# Design review: a minibinder against a clostridial LuxR-family regulatory protein

Target, a LuxR-family regulatory protein from Clostridia (possibly one domain of it): MTRTEVLRKIKEKQREVAIQVAQEALKELGIEPGKLSVDETSSNVRRDVSDYEIGLLYFLGYSTYRIASRLGLSAAGVKYRLEKMGIYEYANDLTMYINGNTVE

Starting binder, 70 residues: SIEVVLELLSAIASPEYVRVAKDVVSKEEIEKVERLYKKKDNMTEEDILELQKVMHRIKLKLFVYIQQNQ

Predicted structure:
Amino acid sequence: MTRTEVLRKIKEKQREVAIQVAQEALKELGIEPGKLSVDETSSNVRRDVSDYEIGLLYFLGYSTYRIASRLGLSAAGVKYRLEKMGIYEYANDLTMYINGNTVE
Amino acid sequence: SIEVVLELLSAIASPEYVRVAKDVVSKEEIEKVERLYKKKDNMTEEDILELQKVMHRIKLKLFVYIQQNQ
């Protein structure tokens, strides 16, 4: 198997592995994303909980559209919140970075 | 030291995550990242996936920490 084929295979697996790792880590932390949405009946703290649930669902592999549908938000609003939280569109391709081929 | 973790974090998260990493990242995580990173060009497919797994776990832990401490 060539190096290029190895890297492609890793990239295809990256999303699946990230979701599995997130599920395991949240379980270890005792965090269940669905229970966070129960607080919509509380006054005044909704945004902090909503950002938290948005981010957790994103780590669990939900698209911005799927998160928006689940939480009653616009997809653009979800994207904006993920960007503000510092987790949207950051590269997860550590392979290129750690191979020392960052300059071409 | 934690500096390898910080360097890799800067590629996958915003600077806020880098700033708080010392309060969240465990010694075991630091040591694992350093051990894998030393291999660099000699990393196997398994090593690359393990590095990605530990870094993603760290990123999620930091996200939780930041959200809970705002």
């Amino acid at each position: 198997m060539t190096r290029t084929e190895v890297l492609r295979k890793i990239k295809e697996k990256q999303r699946e592995v990230a979701i599995q790792v997130a599920q395991e880590a949240l379980k270890e932390l005792g965090i269940e994303p669905g229970k966070l949405s129960v607080d919509e009946t509380s006054s005044n703290v909704r945004r902090d909980v909503s950002d938290y649930e948005i981010g957790l669902l994103y780590f669990l592999g939900y698209s911005t559209y799927r998160i928006a549908s689940r939480l009653g938000l616009s997809a653009a609003g979800v994207k904006y919140r993920l960007e503000k939280m510092g987790i949207y569109e950051y590269a997860n391709d550590l392979t290129m970075y750690i191979n020392g081929n960052t300059v071409e | 030291s934690i500096e390898v973790v910080l360097e890799l974090l800067s590629a996958i998260a915003s600077p806020e995550y880098v700033r708080v990493a010392k309060d969240v990242v465990s010694k075991e995580e630091i040591e694992k990242v350093e051990r894998l990173y030393k291999k660099k060009d000699n990393m196997t497919e398994e090593d690359i996936l393990e590095l990605q797994k530990v870094m993603h776990r760290i990123k999620l832990k930091l996200f939780v920490y930041i959200q809970q401490n705002q």

The site was largely helical and hydrophobic. Binder helix 4 ran from target I10 and Q14, past A18 and V21, to a patch formed by Y52, G55, L56, F59, M85 and I87. Binder helix 1 lay against target L94 and Y97, while binder S14 and Y17 met the target loop around G86. All structures and effects on binding described here were computed, not measured. Each step was made on the best design so far, called the baseline.

Step 1. Q67M replaced a helix 4 glutamine that rested against target Y52. Versus the baseline, the variant was predicted to be the stronger binder, and Q67M was carried forward. The methionine kept target Y52 and also reached M85, while binder K59 gained a hydrogen bond to the backbone of target I87. A flexible nonpolar side chain probably suited this hydrophobic patch better than an amide.

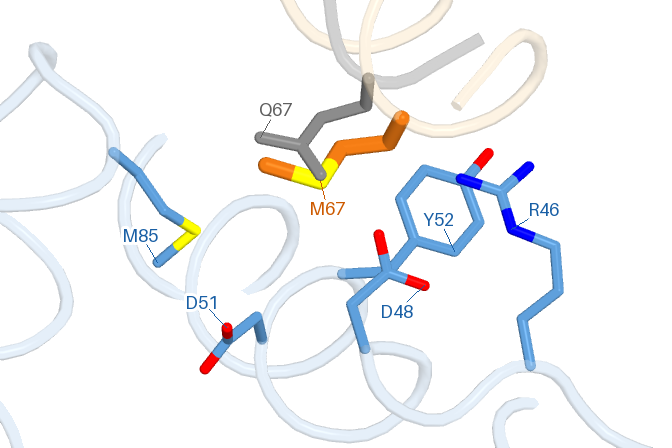
Q67M near target D51, Y52 and M85, with the old side chain in gray, the new one in orange and target residues in blue. Each close-up shows one of several predicted models, with close polar atoms joined by dashes; the text goes by what most predictions agree on, which may be fewer bonds.

Step 2. F63V shortened the helix 4 residue nestled among target Y52, G55, L56, F59, M85 and I87. In terms of predicted binding, it made the design far inferior to the baseline. The binder adopted a different pose, with the valine against target L94. Valine was presumably too small to fill the pocket in place of the ring.

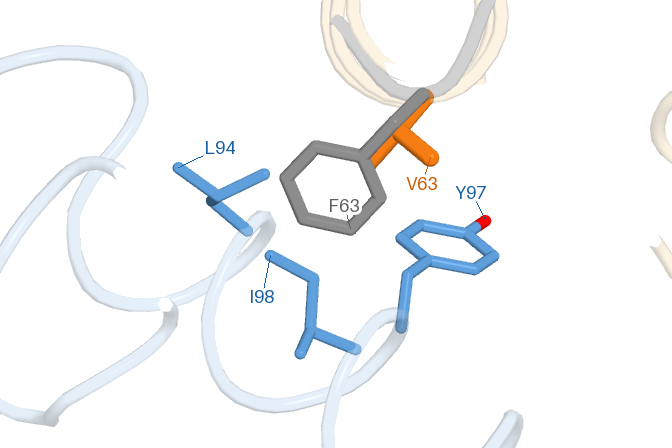
F63V with target L94, Y97 and I98, the old binder laid onto the new pose.

Step 3. H56D, K59L, M67Y and N69D all fell in helix 4. Binder H56 had contacted target A18, V21 and F59; binder K59, target F59, I87 and E89; and binder M67, target Y52 and M85. Binder N69 had no steady partner. Together, the mutations seemed not to matter for computed binding, and the baseline stayed. Positions 56 and 59 lost their polar bonds, as did binder S14 and Q68, but the leucine reached target Y90 and the tyrosine added target D51. New packing may have offset the losses.

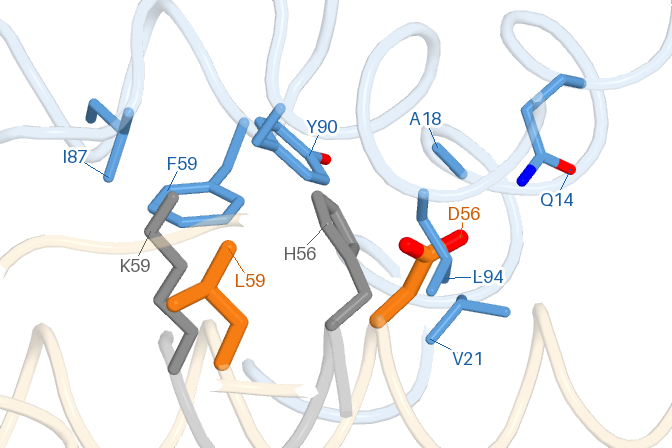
H56D and K59L with target A18, V21, F59, I87 and Y90.

Step 4. K40R altered a binder loop residue with no lasting target contact. Bearing this mutation, the binder was expected to hold the target with about unchanged strength, so the baseline stayed. The arginine only grazed target I98, and the contacts of binder M67 with target M85 and of binder Q68 with target Y52 lapsed. Keeping the same charge at the rim probably changed little.

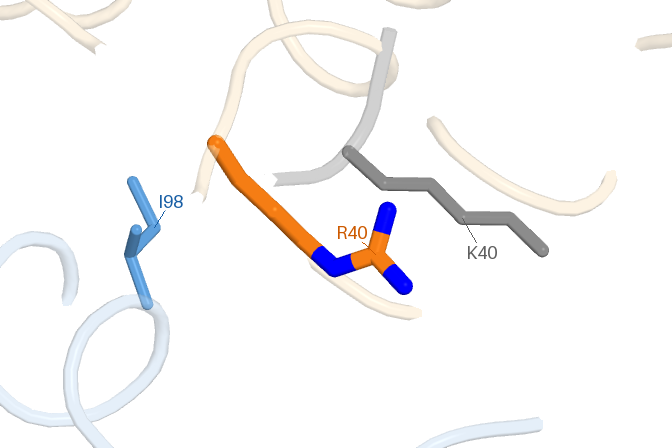
K40R beside target I98.

Step 5. K40R returned with D41N, Q52S and Q68E. The two loop residues had no steady partners, while in helix 4, binder Q52 was by then hydrogen-bonded to target T95 and binder Q68 to target Y52. With the set acquired, the complex was predicted to be more stable, and all four mutations entered the baseline. The serine sat against target Q14 and hydrogen-bonded to it, the glutamate added packing to the bond with target Y52, and binder E45 gained a salt bridge to target K13. The loop pair merely brushed target N101 and T102. The helix 4 changes seemed the likelier cause, since K40R alone had been neutral, but neither was isolated.

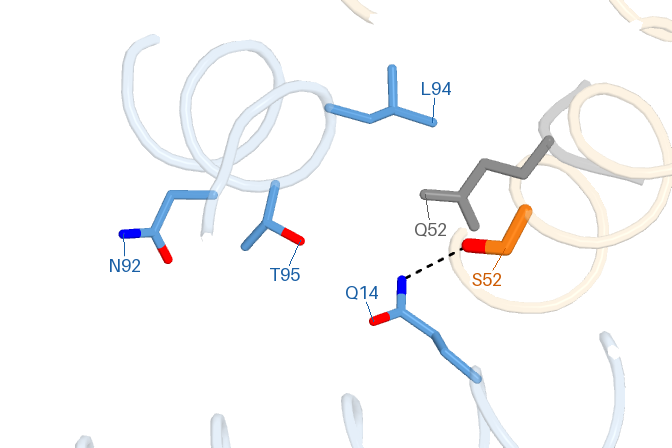
Q52S with target Q14, N92, L94 and T95.

Step 6. A13I, R57Q, V64W and E68R came together. Binder loop residue A13 had skimmed target G86. In helix 4, R57 had met target V21 and formed a salt bridge with E28, V64 had lain against target L29 and I31, and E68 had bonded to target Y52. With these mutations, the design ranked far below the baseline in predicted binding. It could not be placed reliably, so no contacts explained the result. Crowding by tryptophan and removal of the salt bridge were both plausible.

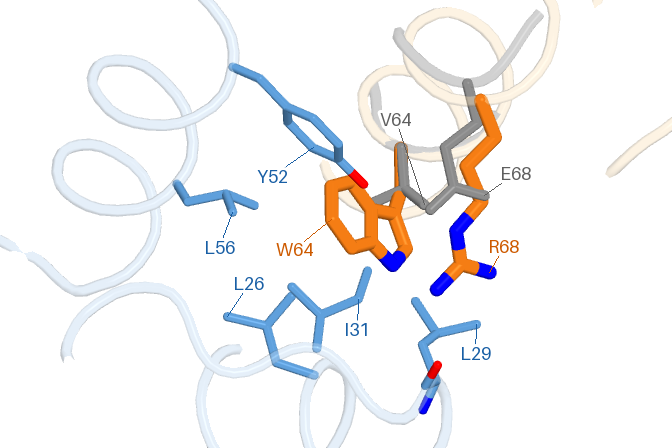
V64W and E68R laid onto the earlier design's pose, with target L26, L29, I31 and Y52.

Step 7. E7D, Y37S, E45K and L49F spanned binder helices 1, 3 and 4. Binder E7 and Y37 had hydrogen-bonded to target Y97, binder E45 had met target I10 and K13, and binder L49 had covered target K13 and Q14. Versus the baseline, the variant was modelled as the weaker binder. The phenylalanine kept the leucine's partners, but the other three residues disengaged. The shorter side chains probably could not reach target Y97, and lysine would be repelled by target K13, though the blame could not be apportioned.

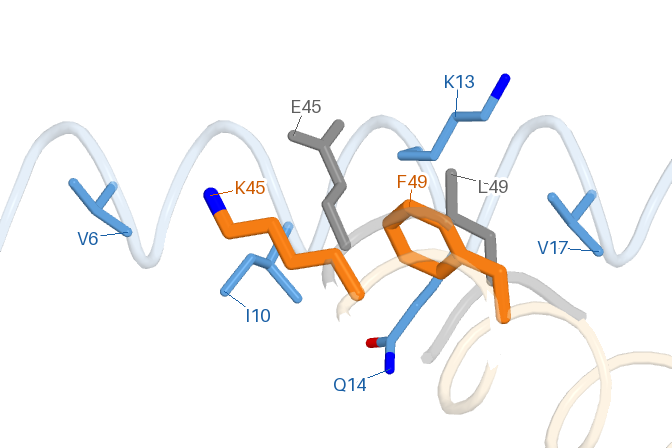
L49F and E45K with target I10, K13, Q14 and V17.

Step 8. S14D and R40Q changed binder loops, and K59F and F63R changed helix 4. Binder S14 had shared a backbone hydrogen bond with target G86, and R40 had lightly touched target N101 and T102. Binder K59 had engaged target F59, I87 and E89, next to the pocket holding binder F63. In terms of computed binding, the set left the design far inferior to the baseline. No trustworthy pose emerged. Placing a charged arginine in that hydrophobic pocket was a likely cause, consistent with step 2 but not tested alone.

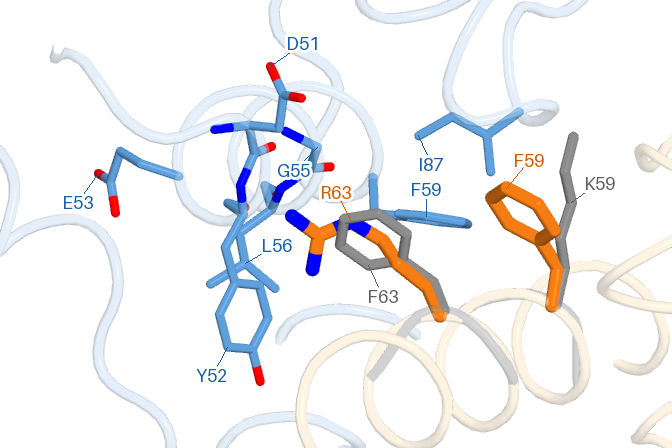
F63R and K59F laid onto the earlier design's pose, with target Y52, G55, L56, F59 and I87.

Step 9. I12T put a smaller, polar residue where binder helix 1 leaned on target L94. It seemed to hurt predicted binding greatly. The pose shifted, leaving the threonine in faint contact with target G86 and I87 and moving binder L8 from target Y97 to target L7. The isoleucine's nonpolar contact had probably helped hold helix 1 in register.

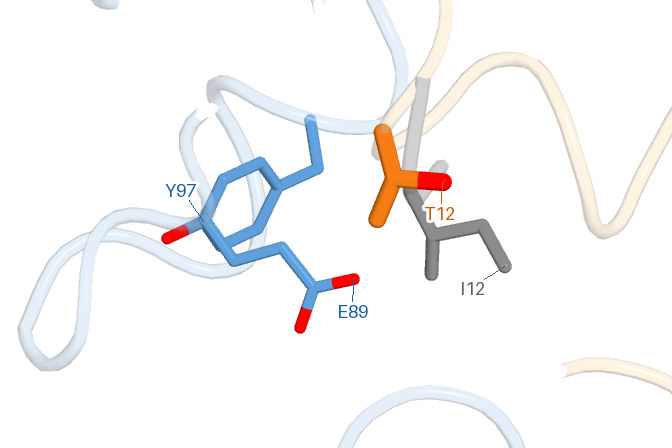
I12T with target E89 and Y97, the old binder laid onto the new pose.

Step 10. H56F replaced the helix 4 histidine that lay against target A18 and F59 and hydrogen-bonded to their backbones. Bearing it, the binder was predicted to bind less strongly. The phenylalanine touched only target A18, and binder K59 lost its salt bridge to target E89. The aspartate in the neutral step 3 set had also lacked backbone bonds, so the larger, nonpolar ring may have been the problem as much as the missing bonds.

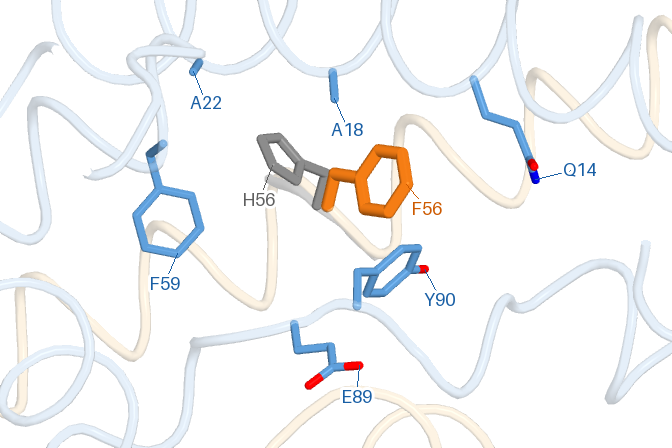
H56F with target A18, A22, F59 and E89.

Step 11. L51F enlarged a helix 4 residue in contact with target I98. Once the binder acquired it, the modelled complex was less stable. The ring still met target I98, but binder S14, Y17 and K59 lost contacts with target G86 and I87. The extra bulk may have nudged the binder away from that loop without adding packing in return.

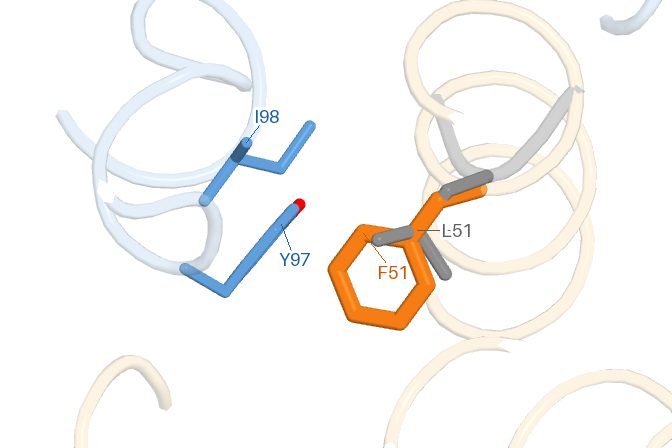
L51F with target Y97 and I98.

Step 12. Y17F in helix 2 accompanied E45R, I48S and R57N in helix 4. Binder Y17 had hydrogen-bonded to the backbone of target M85, and I48 had rested on target I10. Binder E45 and R57 had formed salt bridges with target K13 and E28, respectively. With this set, the design was expected to rank far below the baseline as a binder. All those interactions disappeared, although the phenylalanine stayed against target G86 and I87 and the serine bonded to target Q14 and T95. Binder L60, V64 and M67 also lost packing, suggesting a cumulative loosening of helix 4.

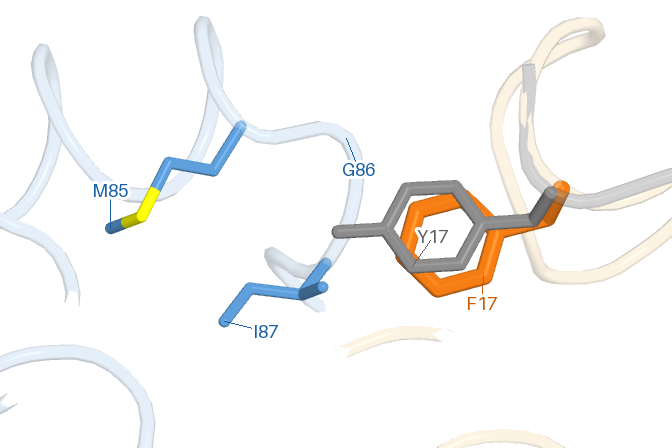
Y17F with target M85, G86 and I87.

Step 13. L8I moved the side-chain branch of a helix 1 residue lying against target Y97. Versus the baseline, the variant was predicted to be much the weaker binder. The isoleucine still touched target Y97, but binder S14 and K59 lost their hydrogen bonds to target G86 and I87. Branching closer to the backbone may have altered how the helix sat, though the contacts hardly explained so large a drop.

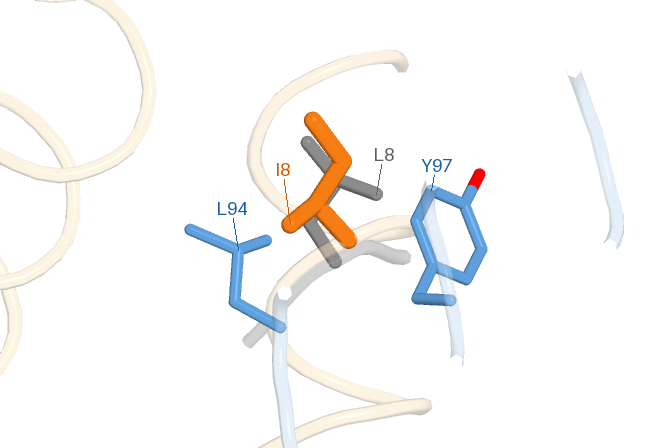
L8I with target L94 and Y97.

Step 14. L49I made the same exchange in helix 4, where the leucine covered target K13 and Q14. For binding the target, it was computed to make the design far inferior to the baseline. The isoleucine kept only target K13, binder S52 lost its bond to target Q14, and the pose shifted, bringing helix 1 against target R3 and L7. The phenylalanine of step 7 had kept both partners, so reach and shape probably mattered beyond hydrophobicity.

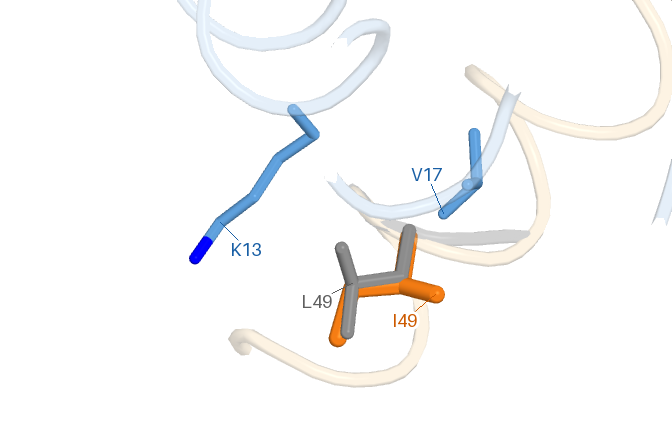
L49I with target K13 and V17, the old binder laid onto the new pose.

Step 15. Y37G removed the helix 3 side chain that hydrogen-bonded to target Y97. The mutation appeared to hurt modelled binding. Glycine made no steady contact, like the serine in step 7. The lost bond was the simplest explanation, although glycine may also have destabilized the helix.

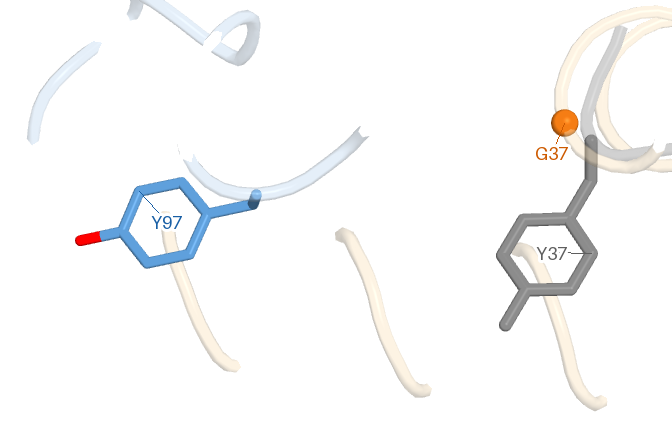
Y37G beside target Y97.

Step 16. A11I enlarged a helix 1 residue that only just reached target D93. Bearing it, the binder was expected to bind less strongly. The isoleucine lay against target Y97 and made a backbone hydrogen bond to target N92, and binder E7, L8 and M67 gained packing. These added contacts did not explain the decline.

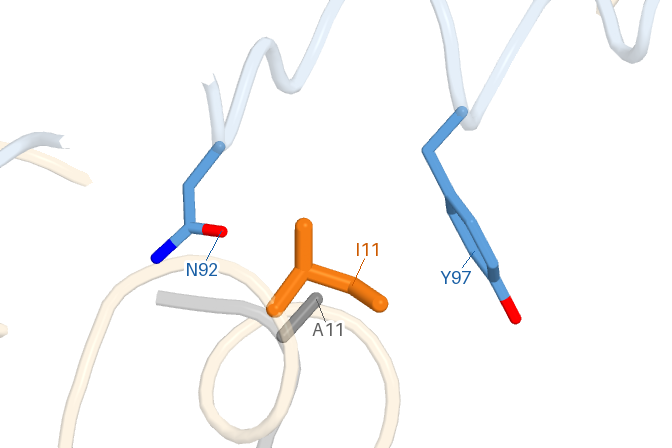
A11I with target N92 and Y97.

The best design overall was the step 5 baseline, carrying K40R, D41N, Q52S, Q67M and Q68E. It was predicted to bind far better than the start, with a confidently modelled interface.

Final binder: SIEVVLELLSAIASPEYVRVAKDVVSKEEIEKVERLYKKRNNMTEEDILELSKVMHRIKLKLFVYIMENQ

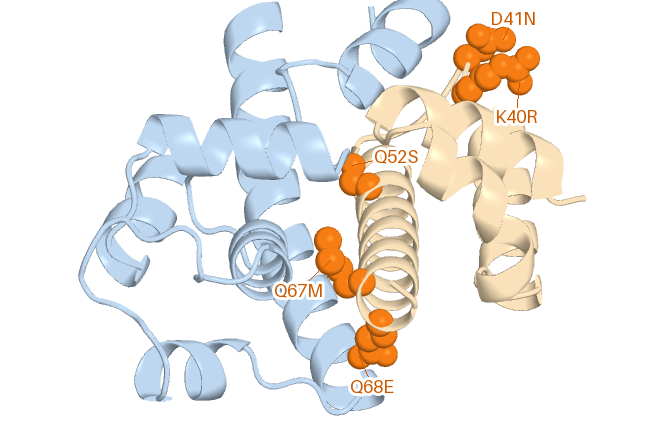
The whole final complex, with the target in pale blue, the binder in pale orange and side chains that differ from the start as orange spheres.

The predictions favored a binder anchored by helix 4, with F63 in the pocket lined by target Y52, L56, F59 and I87, and with M67 reaching target Y52 and M85. They also favored closely fitted aliphatic side chains: binder L8 on target Y97, I12 on target L94, L49 on target K13 and Q14, and L51 on target I98.

Among polar contacts, they favored binder H56 against the target backbone and binder Y37 bonded to target Y97. Support came only from combined mutations for a small polar S52 beside target Q14, E68 beside target Y52, Y17 at the target loop, and the charge pairs of binder E45 with target K13 and binder R57 with target E28.

They disfavored a small residue, and probably a charged one, at binder position 63, as well as isoleucine at 8 or 49, threonine at 12, loss of the side chain at 37, and extra bulk at 11, 51 or 56.